The surface that this binder covers on inaD-like protein is largely nonpolar: a patch of strands, flanked by loops that carry proline, leucine and isoleucine side chains.

Target sequence: MGPRTVEIIREPSDALGISIAGGKGSPLGDIPIFIAMIQASGVAARTQKLKVGDRIVSINGQPLDGLSHADVVNLLKNAYGRIILQVP

Starting binder, an 89-residue minibinder: GPRVIKVVEEDDGKVVVTVESLGRGRLLLFVDDKEGIINIFLRIRRPDGRPAVRLIATKRIKARTFDEILEEAKEIAAEFLRRHPNAPN

Modelled complex:
Amino acid sequence: MGPRTVEIIREPSDALGISIAGGKGSPLGDIPIFIAMIQASGVAARTQKLKVGDRIVSINGQPLDGLSHADVVNLLKNAYGRIILQVP
Amino acid sequence: GPRVIKVVEEDDGKVVVTVESLGRGRLLLFVDDKEGIINIFLRIRRPDGRPAVRLIATKRIKARTFDEILEEAKEIAAEFLRRHPNAPN
Repeated sequence: MGPRTVEIIREPSDALGISIAGGKGSPLGDIPIFIAMIQASGVAARTQKLKVGDRIVSINGQPLDGLSHADVVNLLKNAYGRIILQVP
Repeated sequence: GPRVIKVVEEDDGKVVVTVESLGRGRLLLFVDDKEGIINIFLRIRRPDGRPAVRLIATKRIKARTFDEILEEAKEIAAEFLRRHPNAPN
């Protein structure tokens, strides 16, 4: 699957519905950030443009390389409105 | 049979089970209690040499307790490794 830009529109009452794994400081060590789970009820699932296992390389233009797992979790938890993910 | 090497409970309650198949590589099992599923990933190496994962199966879980979930995850991993003796590392 080639590189993709995925747009998610998240209202304040919406659950994003993805869980990530990997990244610096995670129990998985050197594996880069990837989608470990997509919850069917979340707005990410409704796009139908994301798959479990997809690597995420940026969120709203913010590159994820070098960020800790916790930093990325916080980026996703606090992201609302128009969320742009890049998936290679 | 496959051995459980590591079990980590993440902040969101997600359980990650690392299973090694006697020198062949490691499976990463992600258990989602809310969806009642387990996602099974194989740890792989990309052509550029960087580590990555590949989703190889999604299974429904029947277990209710942590110990039952762990046993079911081990059984699922064992079955996968028996069915795919040439799975990449």

The binder initially lays its strands across target Ala21, Phe34, Ala36, Met37 and Val52, reaching loop residues such as Leu28 and Ile31. Every structure and binding effect described here comes from computation, with no laboratory measurement behind it. Each variant adds substitutions to the template, the best binder so far.

What follows from p.Leu22Arg/p.Leu27Lys, when neither binder leucine, in a loop and strand 3 respectively, steadily touches the target?

Prediction: The variant binds more tightly and becomes the template. Arg22 makes no steady contact, but Lys27 hydrogen-bonds to the backbone of target Pro27 and packs against target Leu28, plausibly because lysine combines a greasy stem with a polar tip. The pose shifts: binder Phe30 leaves the nonpolar patch, while binder Glu10, Asp11 and Lys14 reach target Pro27, His69 and the Ile20 backbone, respectively.

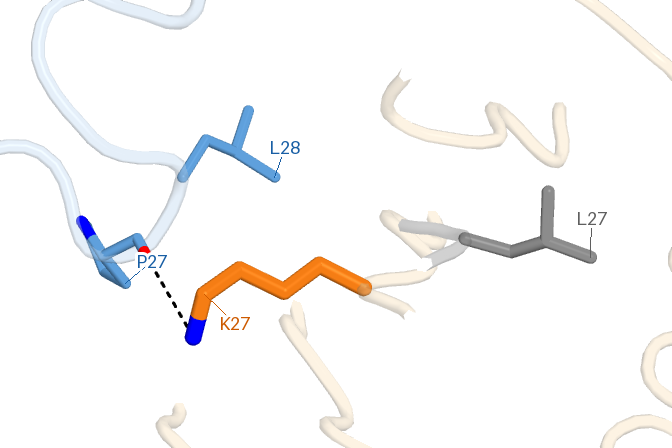
The p.Leu27Lys site beside target Pro27 and Leu28, with the old binder overlaid on the new pose; old side chains are gray, new ones orange and target residues blue. In every panel, a dashed line is a polar contact in that particular model; the text counts only contacts that most of the models share.

Binder Glu10 rests on target Pro27, and binder Arg43 hydrogen-bonds to the backbone of target Leu28. How does p.Glu10Gln/p.Arg43Tyr fare?

Prediction: Affinity falls sharply. Gln10 still meets Pro27, but Tyr43 packs against target Ile31 without the backbone bond, and binder Asp11 loses target His69. Arginine's flexible, hydrogen-donating side chain may suit that loop better than a ring.

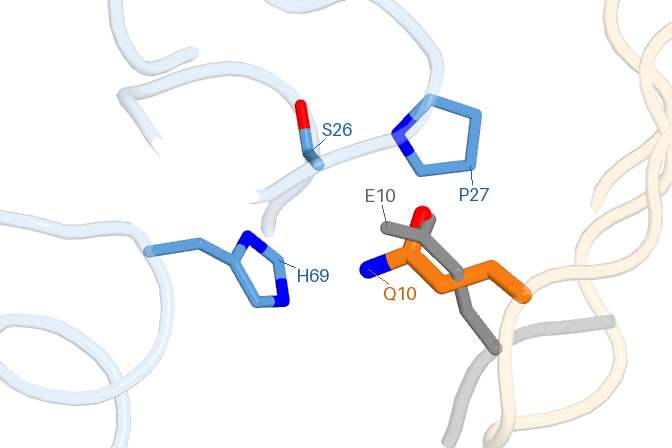
The p.Glu10Gln site with target Ser26, Pro27 and His69.

What about p.Asp12Glu/p.Ala78Leu, where binder loop residue Asp12 hydrogen-bonds to target Ser19 and helical Ala78 has no steady partner?

Prediction: The variant scores about level with the template, which stays. Neither new residue holds a target contact, so the Ser19 bond appears dispensable.

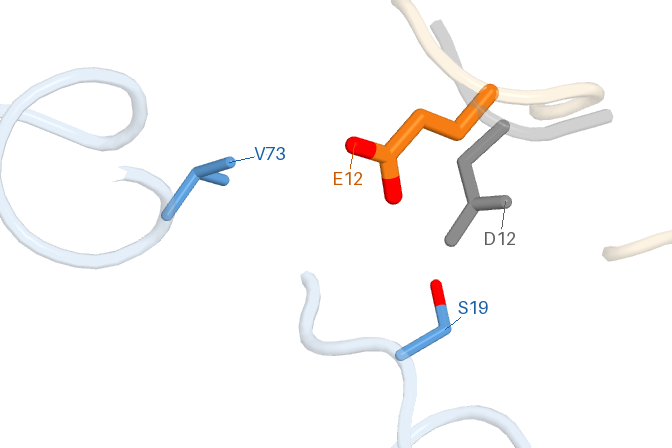
The p.Asp12Glu site with target Ser19 and Val73.

Binder Asp11 bonds to target His69, Lys27 holds target Pro27 and Leu28, and loop residue Asp33 packs on target Met37 while its backbone bonds to target Gln39. What does p.Asp11Asn/p.Lys27Val/p.Asp33Leu do?

Prediction: It binds more weakly. All three positions lose their contacts and the pose moves. Valine cannot supply lysine's side-chain hydrogen bond, though any of the losses could matter.

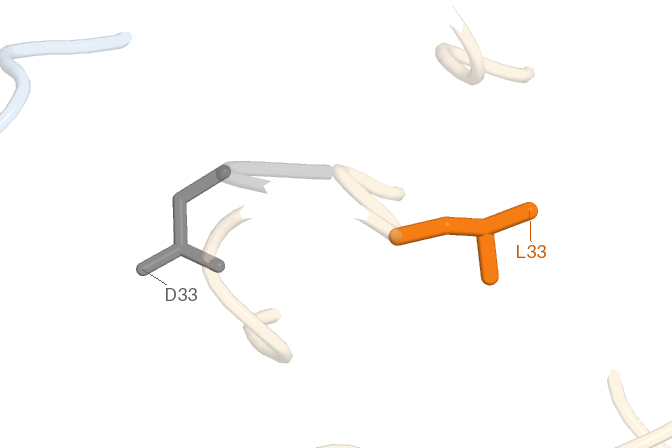
The p.Asp33Leu site, with the old binder overlaid on the new pose and no target residue near enough to draw.

Where does p.Val16Ala/p.Asp32Glu/p.Asp33Tyr lead, given that binder Val16 in strand 2 covers target Pro27 and Leu28, Asp32 grazes target Met37, and Asp33 meets Met37 and Gln39?

Prediction: It scores far below the template. Glu32 bonds to target Ser19 and packs on Met37, but the smaller Ala16 keeps only Pro27, Tyr33 has no steady partner, and binder Lys27 loses its backbone bond. Loosening both ends of the interface probably outweighs the gain.

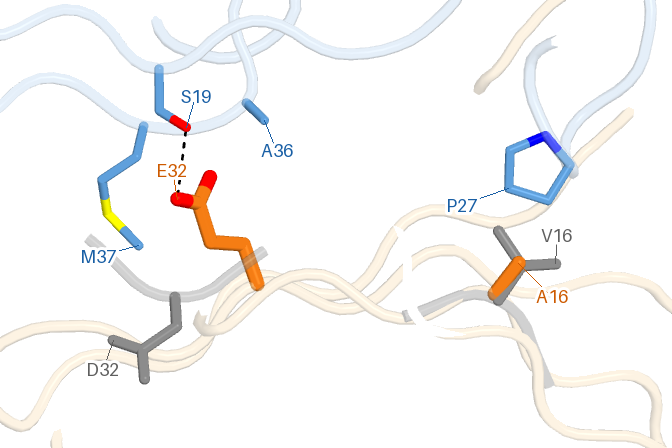
The p.Asp32Glu/p.Val16Ala sites with target Ser19, Pro27, Ala36 and Met37, the old binder overlaid on the new pose.

Binder Val31 in strand 3 sits on target Ala36, close to Asp33 and its partners, target Met37 and Gln39. What comes of p.Val31Leu/p.Asp33Pro?

Prediction: Binding is much weaker. Neither replacement stays in contact, and the shifted pose separates binder Asp11 and Lys14 from target His69 and Ile20. Proline may constrain the loop awkwardly, and leucine favors strands less than valine does.

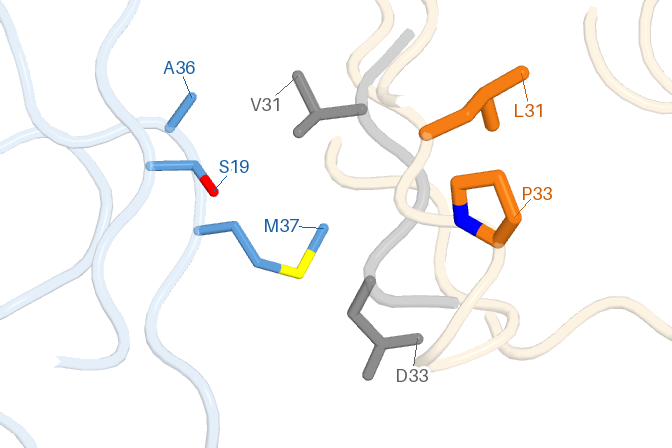
The p.Val31Leu/p.Asp33Pro sites with target Ser19, Ala36 and Met37.

How does the interface respond to p.Asp12Gly/p.Leu29Tyr, with binder Asp12 bonded to target Ser19 and Leu29, in strand 3, packed against target Leu28 and Phe34?

Prediction: Affinity falls. Gly12 makes no steady contact, Tyr29 trades Phe34 for target Ile31, and hydrogen bonds from binder Asp11, Lys27 and Asp33 disappear. Since losing the Ser19 bond was tolerated earlier, tyrosine's bulk or glycine's flexibility is the likelier cause.

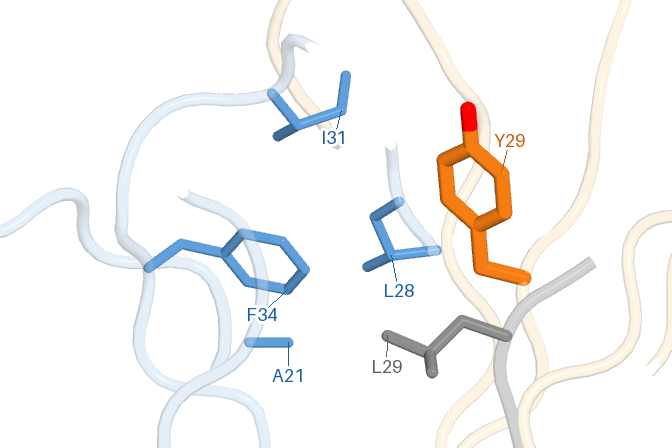
The p.Leu29Tyr site with target Ala21, Leu28, Ile31 and Phe34.

Binder Val31 touches target Ala36, loop residue Glu35 brushes target Ser41, and Arg43 bonds to the target's Leu28 backbone. What is the effect of p.Val31Ile/p.Glu35Lys/p.Arg43Lys?

Prediction: The variant scores below the template. Ile31 extends its packing to target Phe34 and Met37, while Lys35 has no steady partner. Lys43 gives up the backbone bond for a salt bridge to target Asp30 and packing on target Ile31, suggesting that positive charge alone does not replace arginine.

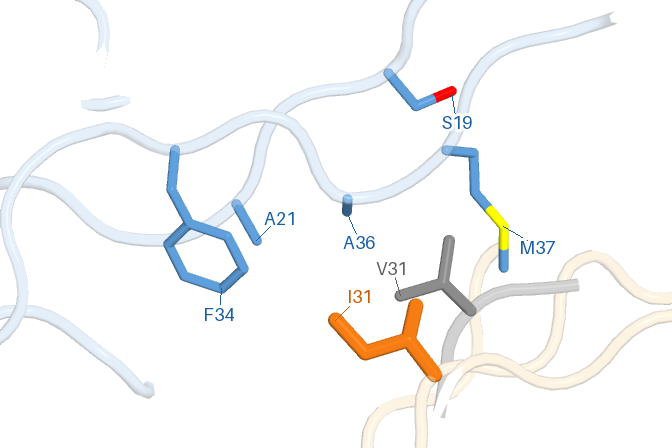
The p.Val31Ile site with target Phe34, Ala36 and Met37.

And p.Val8Leu/p.Asp33Glu, which lengthens binder Val8, on target Pro27, and Asp33, on target Met37 and Gln39?

Prediction: It binds more weakly. Leu8 keeps Pro27, but Glu33 loses both partners, and binder Asn39 comes off Met37. The charge is unchanged, so aspartate's short length may be what suits this loop.

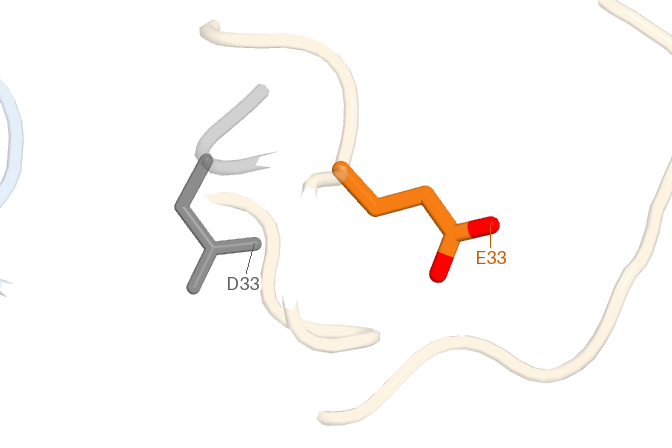
The p.Asp33Glu site, with the old binder overlaid on the new pose and no target residue within drawing range.

Binder Asp12 bonds to target Ser19, Phe41 in strand 4 covers target Phe34, Ala36 and Val52, and terminal Asn89 has no steady contact. What happens with p.Asp12Glu/p.Phe41Leu/p.Asn89Gln?

Prediction: Affinity rises, and this variant becomes the template. Glu12 and Gln89 hold no contacts, and Leu41 touches only Ala36. Binder Glu10 gains a bond to target Ser26, Arg43 packs on target Leu28, and Ala52 reaches Phe34, although binder Leu29 and Val31 lose some packing. A smaller residue at 41 may let the sheet settle differently, but its contribution is not isolated.

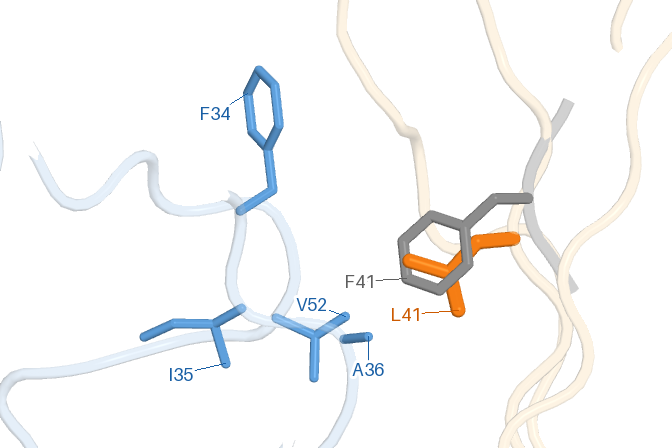
The p.Phe41Leu site with target Phe34, Ile35, Ala36 and Val52.

With binder Leu41 on target Ala36 and Ala52, in strand 5, on target Phe34, what does p.Leu41Met/p.Ala52Glu bring?

Prediction: The variant scores below the new template. Met41 spreads over target Phe34, Ala36 and Val52, whereas Glu52 leaves Phe34 and only skims target Ile31. A carboxylate probably suits this nonpolar spot poorly, and the longer methionine may also contribute.

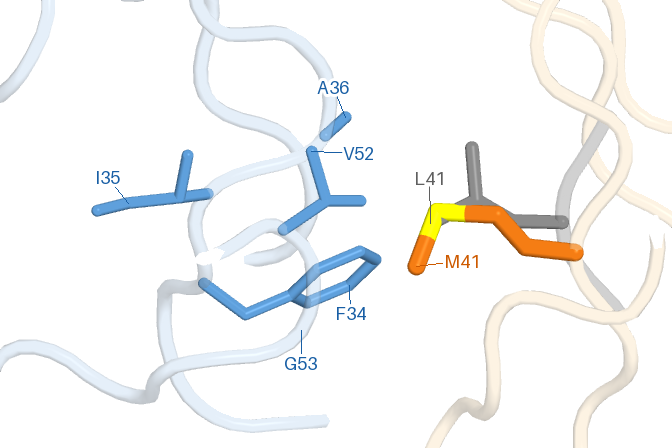
The p.Leu41Met site with target Phe34, Ala36, Val52 and Gly53.

Binder Asp32 grazes target Met37, Asp33 holds Met37 and Gln39, and Lys34 has no steady partner. How does p.Asp32Leu/p.Asp33Asn/p.Lys34Asp compare?

Prediction: Binding is weaker. Leu32 loses contact, Asp34 just reaches Gln39, and Asn33 packs on both of aspartate's partners without the backbone bond. Similar shape, it seems, does not ensure the same loop geometry.

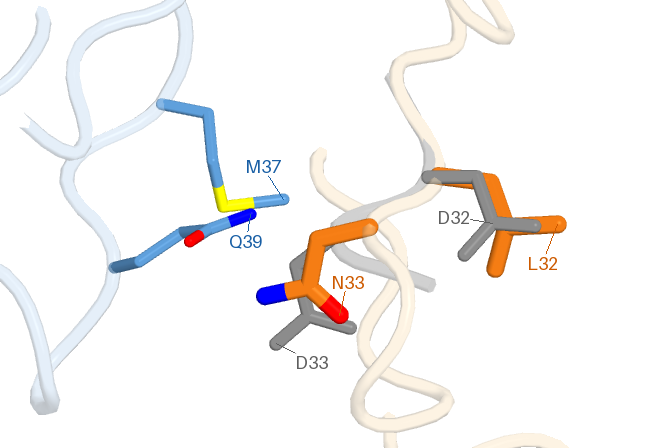
The p.Asp33Asn/p.Asp32Leu sites with target Met37 and Gln39.

What of p.Asp32Leu/p.Asp33Asn/p.Lys74Glu, which replaces the same aspartates by target Met37 and Gln39, along with a binder helix lysine that makes no steady contact?

Prediction: Affinity drops steeply. Leu32 grazes Met37, Asn33 retains only Met37, and a shift in pose pulls binder Glu10 and Asp11 off target His69. Glu74 has no steady partner, so any effect of that charge reversal is presumably indirect.

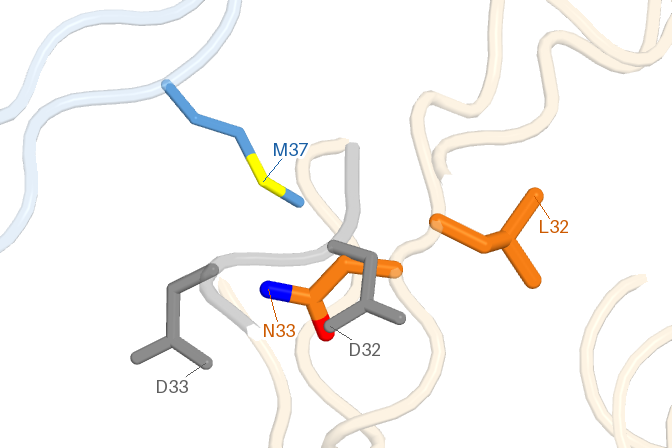
The p.Asp33Asn/p.Asp32Leu sites with target Met37, the old binder overlaid on the new pose.

Binder Lys27 grips target Pro27 and Leu28, Asn39 in strand 4 bonds to the target's Ala36 backbone and touches Met37, and Leu55 in strand 5 rests on target Val52. What results from p.Lys27Arg/p.Asn39Asp/p.Leu55Tyr?

Prediction: The variant scores far below the template, and its placement is too uncertain to read contacts from. Aspartate lacks asparagine's hydrogen-donating amide, one possible reason among three simultaneous changes.

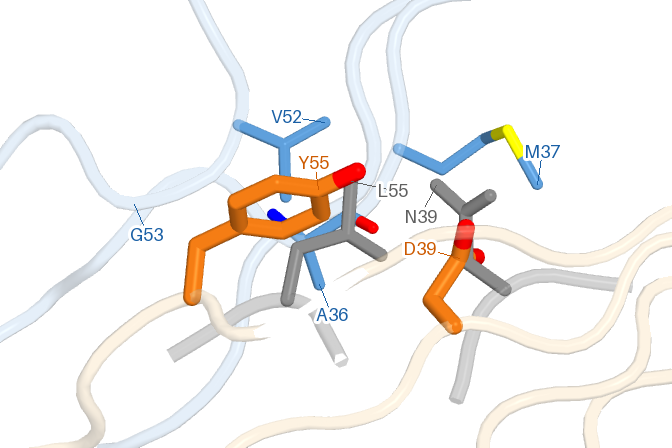
The p.Asn39Asp/p.Leu55Tyr sites with target Ala36, Met37, Val52 and Gly53, the variant overlaid on the earlier pose.

How about p.Asp33Arg/p.Leu41Phe/p.Leu55Phe, where binder Asp33 meets target Met37 and Gln39, and the leucines touch target Ala36 and Val52, respectively?

Prediction: It binds more weakly. Arg33 loses contact, Phe55 keeps Val52, and Phe41 covers target Phe34, Ala36, Val52 and Gly53. The pose moves and binder Glu10 leaves its partners, so broader central packing may come at the edges' expense.

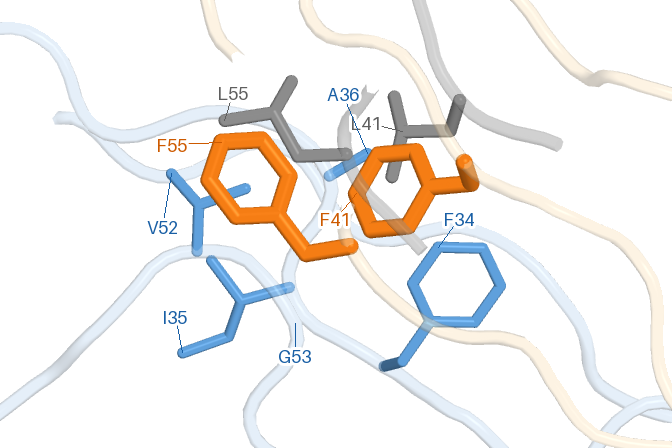
The p.Leu41Phe/p.Leu55Phe sites with target Phe34, Ala36, Val52 and Gly53.

Binder Glu10 bonds to target Ser26 and His69 beside Pro27, Arg43 holds target Leu28, and Val53 in strand 5 touches target Phe34. What does p.Glu10Met/p.Arg43Trp/p.Val53Trp yield?

Prediction: Binding is far weaker. Met10 packs on target Pro27 and Leu28, Trp43 on Ile31, and Trp53 on Leu28 and Phe34. The hydrogen bonds at 10 and 43 vanish, as does binder Lys27's hold, and nonpolar bulk apparently cannot compensate.

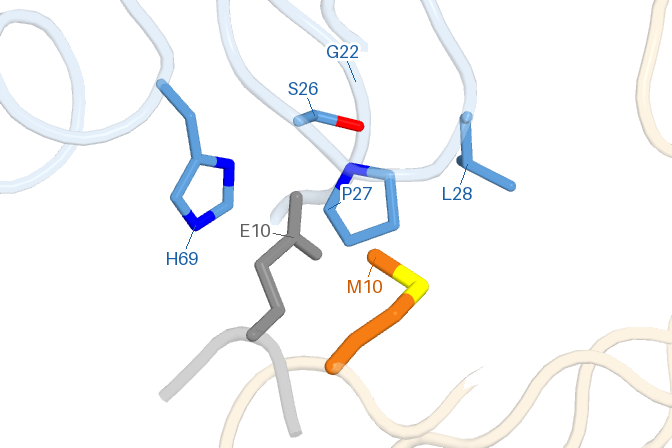
The p.Glu10Met site with target Ser26, Pro27, Leu28 and His69.

What happens under p.Asn39Leu/p.Leu55Asn, which exchanges the binder's amide at target Ala36 and Met37 with its leucine on target Val52?

Prediction: Affinity falls sharply, and no reliable binding arrangement emerges. Leucine's side chain cannot bond to the Ala36 backbone, and asparagine is a poor match for valine; either could be responsible.

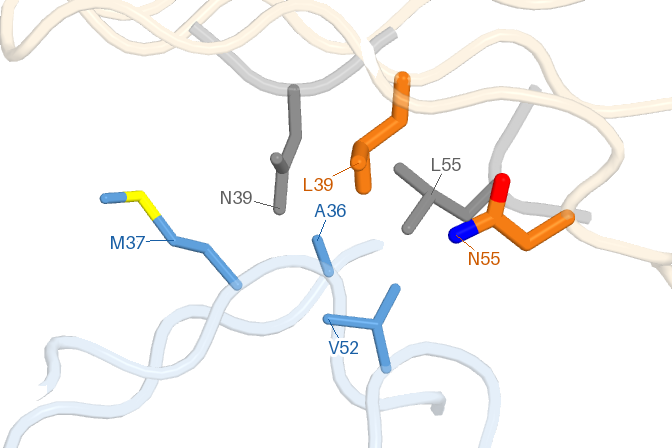
The p.Asn39Leu/p.Leu55Asn sites with target Ala36, Met37 and Val52.

Binder Leu29 packs against target Leu28, and Pro51, in strand 5, against target Ile31. Where does p.Leu29Ile/p.Pro51Ile land?

Prediction: It scores well below the template, by a large margin. Both isoleucines keep the same partners, so the contacts do not explain the drop.

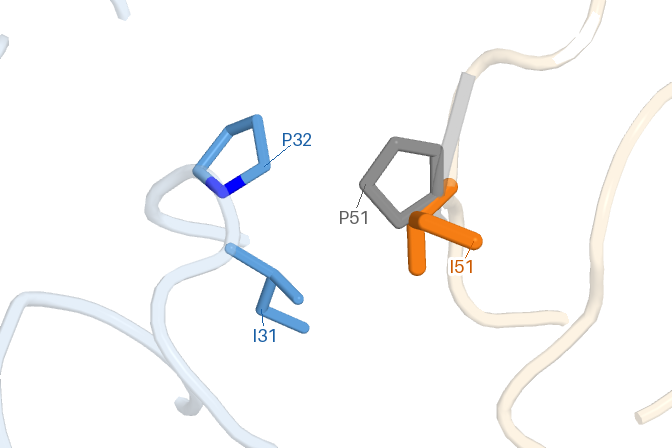
The p.Pro51Ile site with target Ile31 and Pro32.

Binder Lys14 in strand 2 bonds to target His69 and the Ile20 backbone, while Leu41 touches target Ala36. What is the outcome of p.Lys14Arg/p.Leu41Phe?

Prediction: The variant binds much more weakly. Arg14 keeps His69 but loses Ile20, and Phe41 adds target Phe34 and Val52. Binder Glu10 loses its bond to target Ser26, and Asp11 its bond to His69. Either larger side chain could disturb this polar cluster.

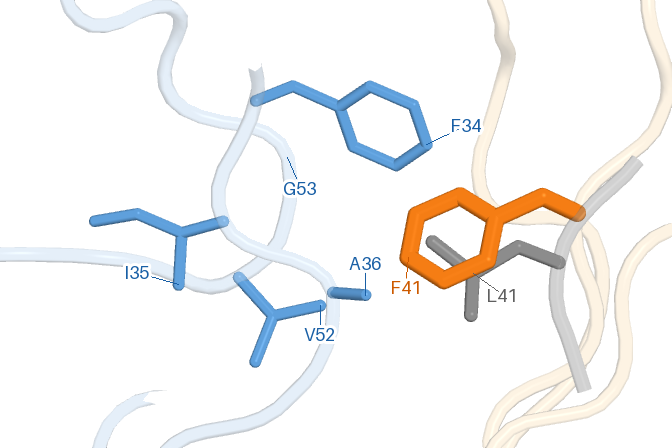
The p.Leu41Phe site with target Phe34, Ala36, Val52 and Gly53.

The best design carries p.Asp12Glu/p.Leu22Arg/p.Leu27Lys/p.Phe41Leu/p.Asn89Gln. It is predicted to bind far more tightly than the starting binder, with a confidently modelled interface.

Final sequence: GPRVIKVVEEDEGKVVVTVESRGRGRKLLFVDDKEGIINILLRIRRPDGRPAVRLIATKRIKARTFDEILEEAKEIAAEFLRRHPNAPQ

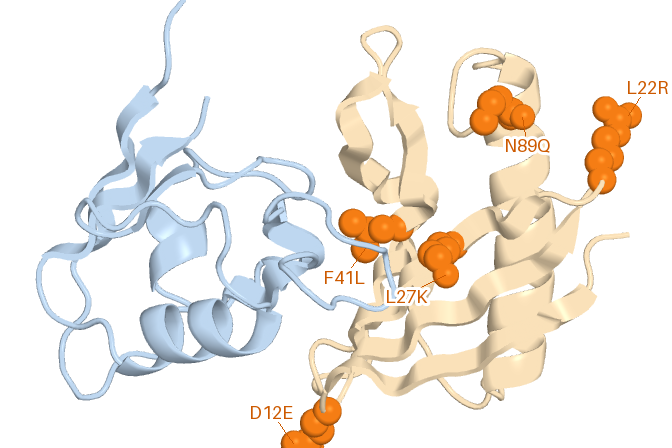
The whole final complex, with the target pale blue, the binder pale orange and side chains that differ from the start as orange spheres.

The predictions favor modest nonpolar packing surrounded by well-placed hydrogen bonds, though the substitutions come in groups and individual roles remain inferences. The target's Pro27–Leu28 loop suits long hydrogen donors, binder Lys27 and Arg43, supported by Val8, Val16 and Leu29. Target Ser26, His69 and the Ile20 backbone pair with the binder's polar Glu10, Asp11 and Lys14. Along target Ala36, Met37 and Gln39, the favored binder residues are the short, polar Asp33 and Asn39, with Val31 alongside. Over target Ile31, Phe34, Ala36 and Val52, they are the compact, nonpolar Leu41, Pro51, Ala52, Val53 and Leu55.

The predictions argue against replacing binder Asp33, Asn39 or Arg43, placing charge against target Phe34, or trading hydrogen bonds for aromatic bulk. Extra packing or a salt bridge to target Asp30 is no sign of higher predicted affinity when the surrounding hydrogen bonds are lost.